# Side-chain replacements in a nanobody against an Endozoicomonadaceae ATP-binding protein

The target was an ATP-binding protein from Endozoicomonadaceae, or possibly one domain of it: MSQLLKLEIDSQLSNTTLVAMAVRGVCAMTTLSPVEINRLELCLVEIVNNAIEHAYENKAGYPVEICVDLDKTMMNIAVSDWGQSIPDEVIQDKAEVAVDPEYPETWLCSGRGLHIVNKLMDQVSYESDQGKNSFTMKKELRH

The starting nanobody, numbered sequentially along its chain, was: DVQLVESGGGLVQPGGSLRLSCAASESIVSINIMAWYRQGPGEQRELVAVIPLFSRIIYADSVKGRFTISRDNAKNMVYLLMSNLRPEDTAVYYCNRGGEDPWGQGTQVTVSS

The predicted pose of the binder on its target:
Amino acid sequence: MSQLLKLEIDSQLSNTTLVAMAVRGVCAMTTLSPVEINRLELCLVEIVNNAIEHAYENKAGYPVEICVDLDKTMMNIAVSDWGQSIPDEVIQDKAEVAVDPEYPETWLCSGRGLHIVNKLMDQVSYESDQGKNSFTMKKELRH
Amino acid sequence: DVQLVESGGGLVQPGGSLRLSCAASESIVSINIMAWYRQGPGEQRELVAVIPLFSRIIYADSVKGRFTISRDNAKNMVYLLMSNLRPEDTAVYYCNRGGEDPWGQGTQVTVSS
Repeated sequence: MSQLLKLEIDSQLSNTTLVAMAVRGVCAMTTLSPVEINRLELCLVEIVNNAIEHAYENKAGYPVEICVDLDKTMMNIAVSDWGQSIPDEVIQDKAEVAVDPEYPETWLCSGRGLHIVNKLMDQVSYESDQGKNSFTMKKELRH
Repeated sequence: DVQLVESGGGLVQPGGSLRLSCAASESIVSINIMAWYRQGPGEQRELVAVIPLFSRIIYADSVKGRFTISRDNAKNMVYLLMSNLRPEDTAVYYCNRGGEDPWGQGTQVTVSS
């Protein structure tokens, strides 16, 4: 049994805060710790901003879809857009900088937000297929 | 569990027009973002147009200015009006919820002189 929430926002960076607050509300239904929730929020903000900034080149008025799929063992969050895709080499070419998961200030200064997301979530993937681009984050839930 | 049934395809001459329809078994407001895709012979399925509930409509560059997507939420219908058709528009056209399962059977559009 899973529960599904779909949100559509307009491609304006100011809407990222609305998404973050809505998803924090969903996290309150889970066994995630406050630290895990804060990390998830930071990752979500980065992914949503990436869709607005890269896929739509900061042009307003375009759809960004956030799908939250919550079941007994997993929280899955997918952020989708219908704009420009990210080339694989761009995602994988970021230079490695020592980033401490316990010190969020190191994340903000790195300029490597998408790479940081991959280190903080249990699974992160990017798919670009049939004109739809999706970042998916997965986080295991304790029982 | 959403069933999508495409219709309105057929044989048309270059420069002609067709209107495709998509009937959904559930509320398309609940589905939210709807789209049309097409798949030509031996090709991968490609996006044609996306119609959100309130954000801007997105068209593939190849169909801008010639195709118009629309929706009638009360009737659970999505439409694709195709004008100035070209032979390269020949494909099976699919209605879909933003690129996710399930897919309908599609409707064939053939543009030939």

All structures and binding outcomes described here were computed predictions, and none was measured in an experiment.

## Trial 1: F54M+I58V

Both replacements lay in CDR2, exchanging an aromatic ring for flexible methionine and shortening an isoleucine. The starting nanobody had no reliable placement on the target, so neither old residue had assignable contacts. The pair was inferior by the score, and the start remained the current lead. The variant was equally unplaced, leaving no structural explanation.

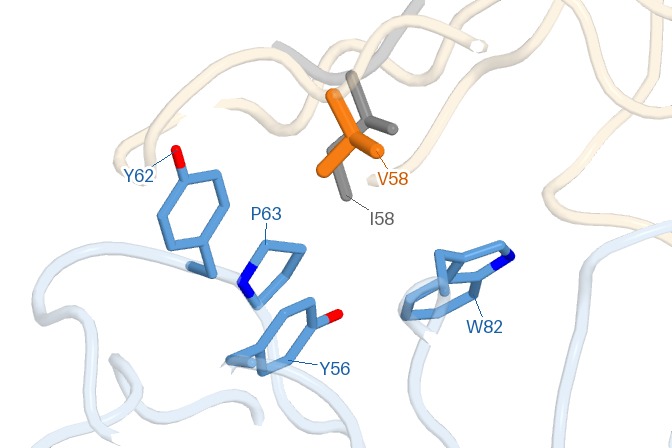
The I58V replacement is shown with target Y56, Y62, P63 and W82, with the old side chain gray, the new one orange and target residues blue. Dashes in these pictures mark polar contacts in a single prediction; only those that persist from model to model count as bonds in the text.

## Trial 2: P52T+R97W

Threonine replaced a rigid CDR2 proline, and tryptophan replaced a positively charged CDR3 arginine, both of unknown contacts. This variant proved inferior by the score and was dropped. No dependable binding mode emerged to suggest why.

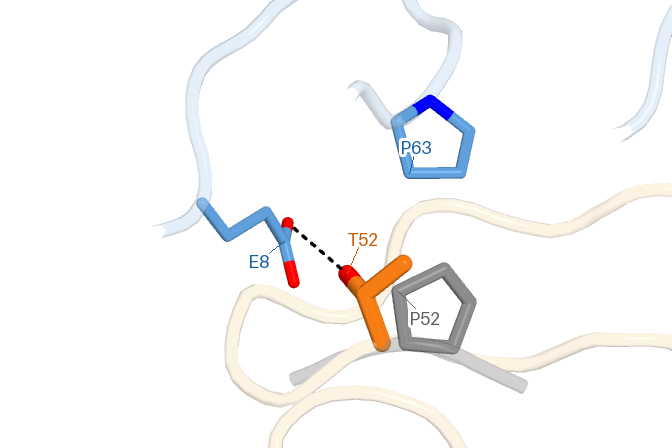
Binder P52T is shown with target E8 and P63.

## Trial 3: I33E+S55R

These replacements put a negative charge in CDR1 and a positive one in CDR2, where the old residues had no established partners. By the score, the result was inferior, and the current lead stayed. With the complex still uncertain, neither charge could be singled out.

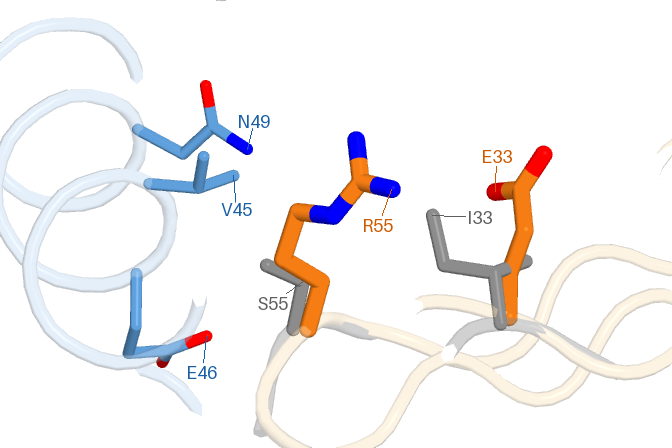
Binder S55R and I33E appear with target V45, E46 and N49, with the old binder superimposed on the new pose.

## Trial 4: F54I+G98T

Branched side chains replaced F54 in CDR2 and G98 in CDR3, neither of which had defined contacts. The combination was superior by the score and became the current lead.

The nanobody now had a credible placement. Its I54 lay against target E8 and hydrogen-bonded to it through the backbone, while its T98 rested on target W82 and hydrogen-bonded to target K132. Branching close to the main chain restricts flexibility and may have steadied the loops, but the contribution of each replacement was not isolated.

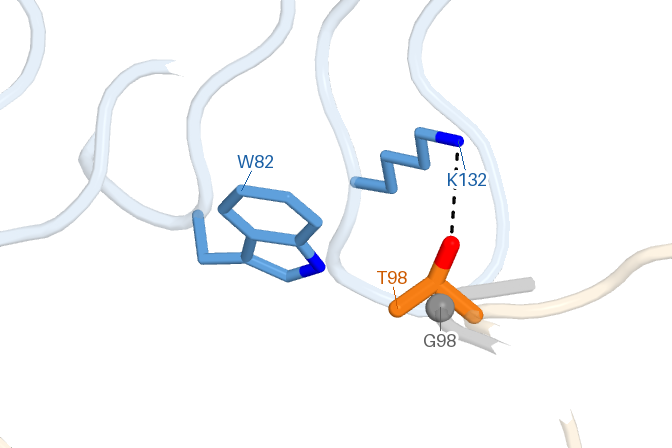
Binder G98T is shown with target W82 and K132.

## Trial 5: S55L+R56L

Two polar CDR2 residues became leucines. Binder S55 had made backbone and side-chain hydrogen bonds to target E8 and touched target Y62 and P63. Binder R56 had lain along target G61 and Y62, pairing backbones with the first and hydrogen-bonding to the second.

The variant was far inferior by the score and was discarded. It could no longer be placed reliably. Leucine side chains cannot form hydrogen bonds, so the loss of polar contacts was a plausible cause, as was crowding at position 55.

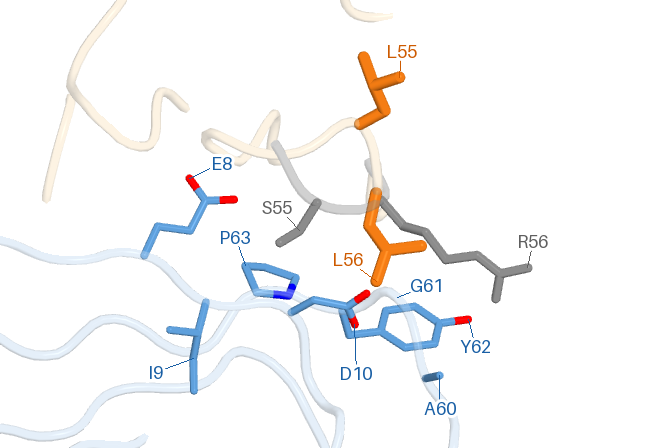
The S55L+R56L variant is superimposed on the earlier pose, with target E8, I9, D10, A60, G61, Y62 and P63.

## Trial 6: T98E

Glutamate replaced the CDR3 threonine that touched target W82 and bonded to target K132. This came out far inferior by the score, so T98 stayed. The model lost its defined binding mode. Although a nearby lysine could in principle pair with an acid, a longer, charged side chain probably fitted poorly against the tryptophan ring.

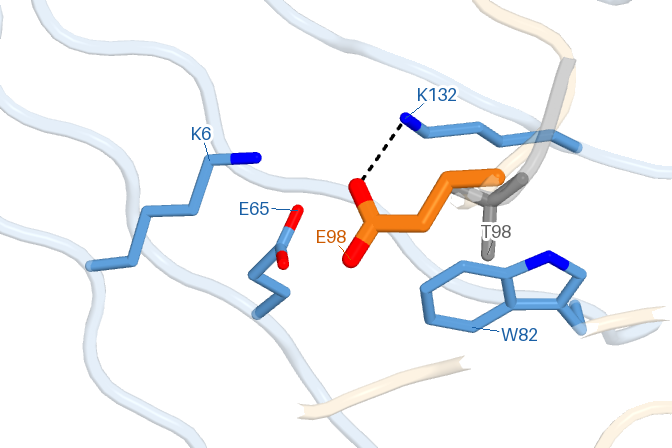
Binder T98E is shown with target K6, E65, W82 and K132.

## Trial 7: R56S+E100A

This trial shortened R56 in CDR2, which contacted target G61 and Y62, and E100 in CDR3, which formed a salt bridge with target K6. Far inferior by the score, the pair was not kept. No trustworthy complex remained. Losing the arginine's packing, the salt bridge or both could have been responsible.

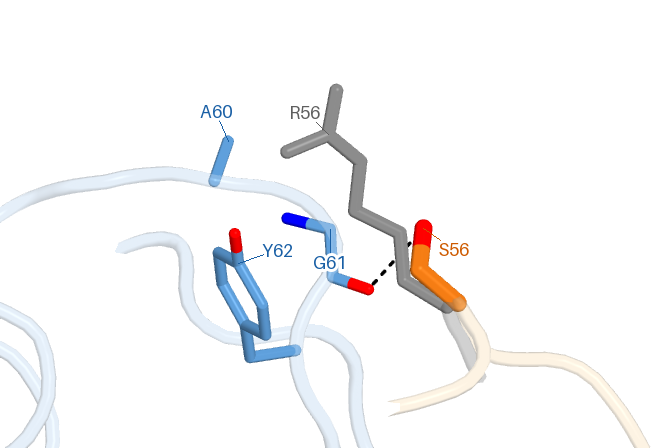
Binder R56S appears with target A60, G61 and Y62.

## Trial 8: I57T

I57 in CDR2, which had no persistent target contact, became the smaller, more polar threonine. The variant was about level by the score, and the current lead was retained. T57 also found no lasting partner, suggesting that this side chain mattered little to the interface.

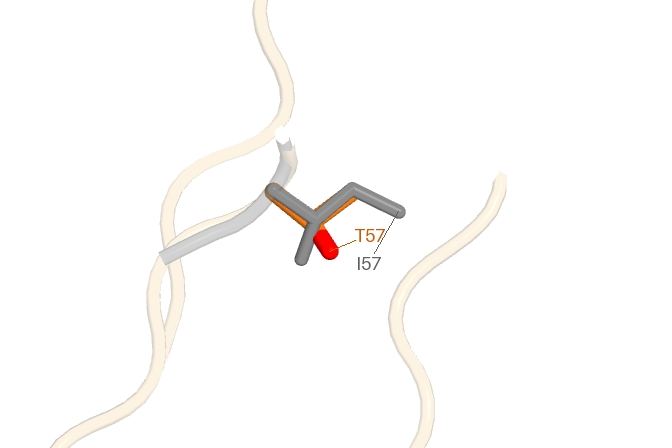
Binder I57T is shown with no target residue near enough to draw.

## Trial 9: T98A

Alanine removed the hydroxyl and a methyl group from binder T98, the partner of target W82 and K132. By the score, the two designs were comparable, and threonine was kept.

A98 still touched target W82 and bonded to K132 through its own backbone. Elsewhere, binder I58 lost contact with W82, and binder E100 approached the like-charged target E65. Taken with T98E, this suggested that a small, neutral side chain mattered more than the hydroxyl.

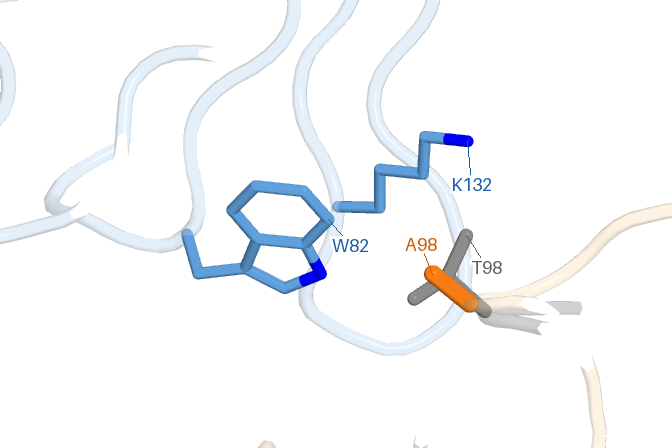
Binder T98A is drawn with target W82 and K132.

## Trial 10: I54L+I58V

Two conservative replacements altered CDR2, where I54 contacted target E8 and I58 sat against target Y62, P63 and W82. The result was far inferior by the score and was set aside. Its placement became uncertain, perhaps because packing here depended on exact side-chain shape. I58V had also featured in the first trial, but never alone, so its own effect remained unknown.

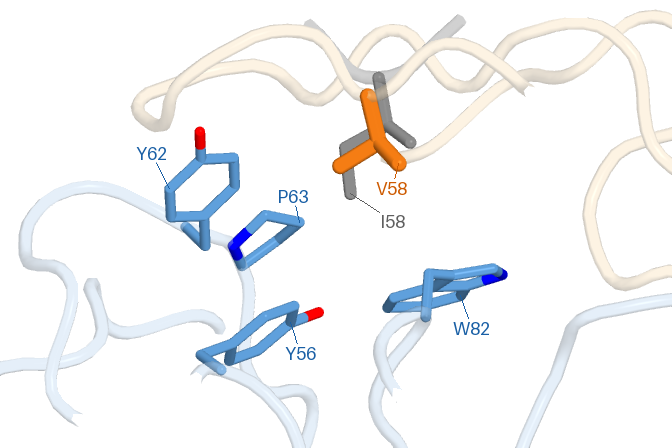
Binder I58V appears with target Y56, Y62, P63 and W82.

## Trial 11: N32E

N32 in CDR1, which only grazed target E8, became glutamate. This replacement proved superior by the score and joined the current lead. E32 formed a salt bridge with target K6, the lysine also engaged by binder E100. The gain probably came from turning a marginal contact into a complementary charge pair.

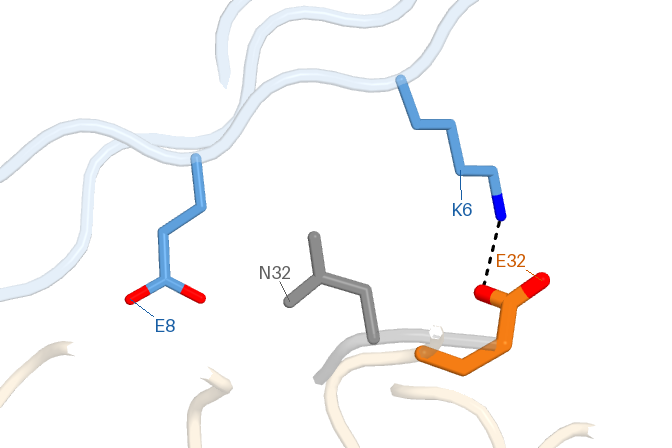
Binder N32E is shown with target K6 and E8.

## Trial 12: G99L

Leucine replaced G99 in CDR3, which had no consistent contact with the target. By the score, the variant was superior, and it became the current lead.

L99 settled against target D129, Q130 and K132. Binder framework R45 gained a hydrogen bond to Q130, although binder E100 came close to the acidic target E65. Even polar side chains offer carbon surfaces for packing, and covering these probably outweighed any repulsion. Replacing glycine may also have stiffened the loop.

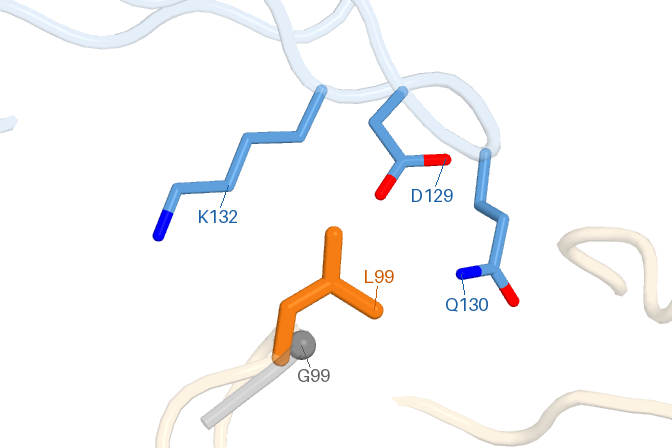
Binder G99L is drawn with target D129, Q130 and K132.

## Trial 13: S55K

Lysine replaced the CDR2 serine that hydrogen-bonded to target E8 beside target Y62 and P63. It was far inferior by the score, and serine stayed. The variant had no convincing placement, despite offering a charge opposite to E8. The site probably required a small hydrogen-bonding residue, a reading consistent with the earlier pairs containing S55R and S55L.

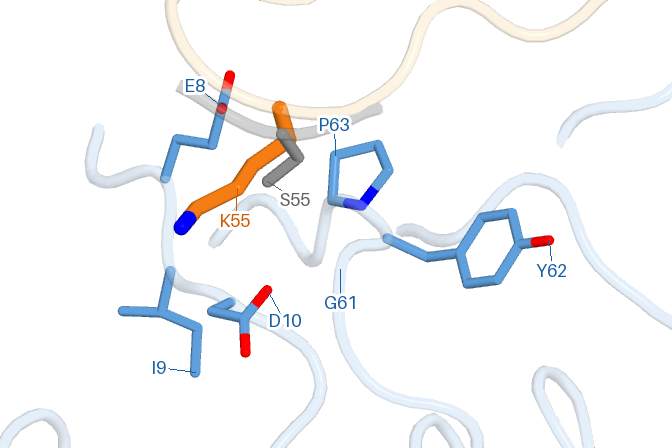
Binder S55K appears with target E8, I9, D10, G61, Y62 and P63.

## Trial 14: L53P

L53 in CDR2, whose backbone hydrogen-bonded to target E8, became proline. The replacement was inferior by the score and was not carried forward.

P53 touched E8, but binder residues 53 and 54 both lost their backbone bonds to it. Proline has no amide hydrogen to donate and may also have shifted its neighbor. A new hydrogen bond from binder R56 to the backbone of target A60 apparently did not compensate.

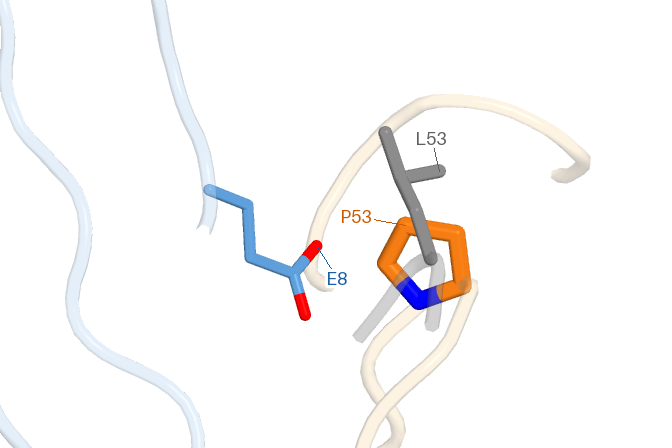
Binder L53P is shown with target E8.

## Trial 15: L53N

The same leucine, with its backbone bond to target E8, became polar asparagine. The design was essentially unchanged by the score, so leucine remained. N53 preserved the bond, supporting the inference that the main chain did the work here.

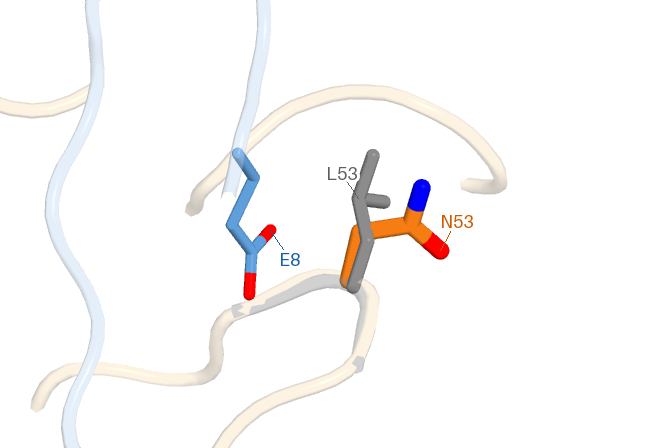
Binder L53N is drawn with target E8.

## Trial 16: E32D

Aspartate shortened the CDR1 acid that paired with target K6. The variant roughly matched the current lead by the score, and glutamate was retained. D32 kept the salt bridge, so charge seemed more important than reach.

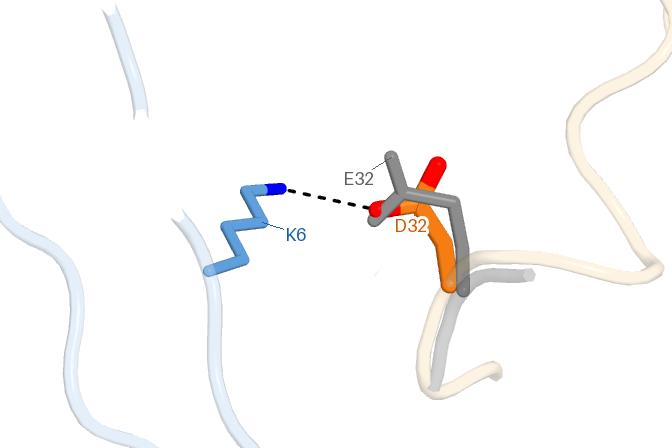
Binder E32D appears with target K6.

## The final design: N32E+F54I+G98T+G99L

The best design came from trial 12. It was far superior to the start by the score, although its interface was predicted with only moderate confidence.

Its sequence was: DVQLVESGGGLVQPGGSLRLSCAASESIVSIEIMAWYRQGPGEQRELVAVIPLISRIIYADSVKGRFTISRDNAKNMVYLLMSNLRPEDTAVYYCNRTLEDPWGQGTQVTVSS

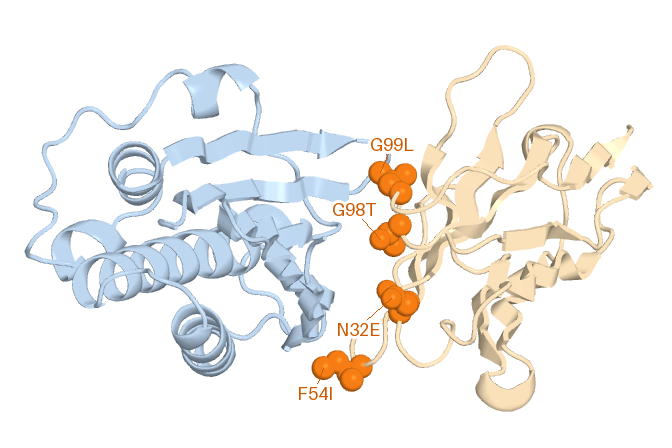
The whole final complex shows the target in pale blue and the binder in pale orange, with side chains that differ from the start as orange spheres.

The predictions favored a CDR2 that presented the backbone of residues 53 to 55 to target E8, with isoleucine at 54 and a small, hydrogen-bonding serine at 55. Binder R56 and I58 covered target G61 to P63, with I58 also reaching W82, though neither was replaced alone. Binder I33, V50 and P52 added packing on this face, while framework Y37, R45 and L47 met the target loop at Q130 and G131.

In the other loops, the predictions favored an acid of either length at binder position 32 for target K6, a small neutral residue at 98 against target W82, and leucine over glycine at 99. Binder E100 bridged target K6 and K132, despite lying near target E65. Binder position 57 tolerated threonine and 53 tolerated asparagine, without gain. The changes to avoid for predicted binding were proline at 53, long side chains at 55, glutamate at 98, and the paired replacements that removed R56 or reshaped I54 and I58.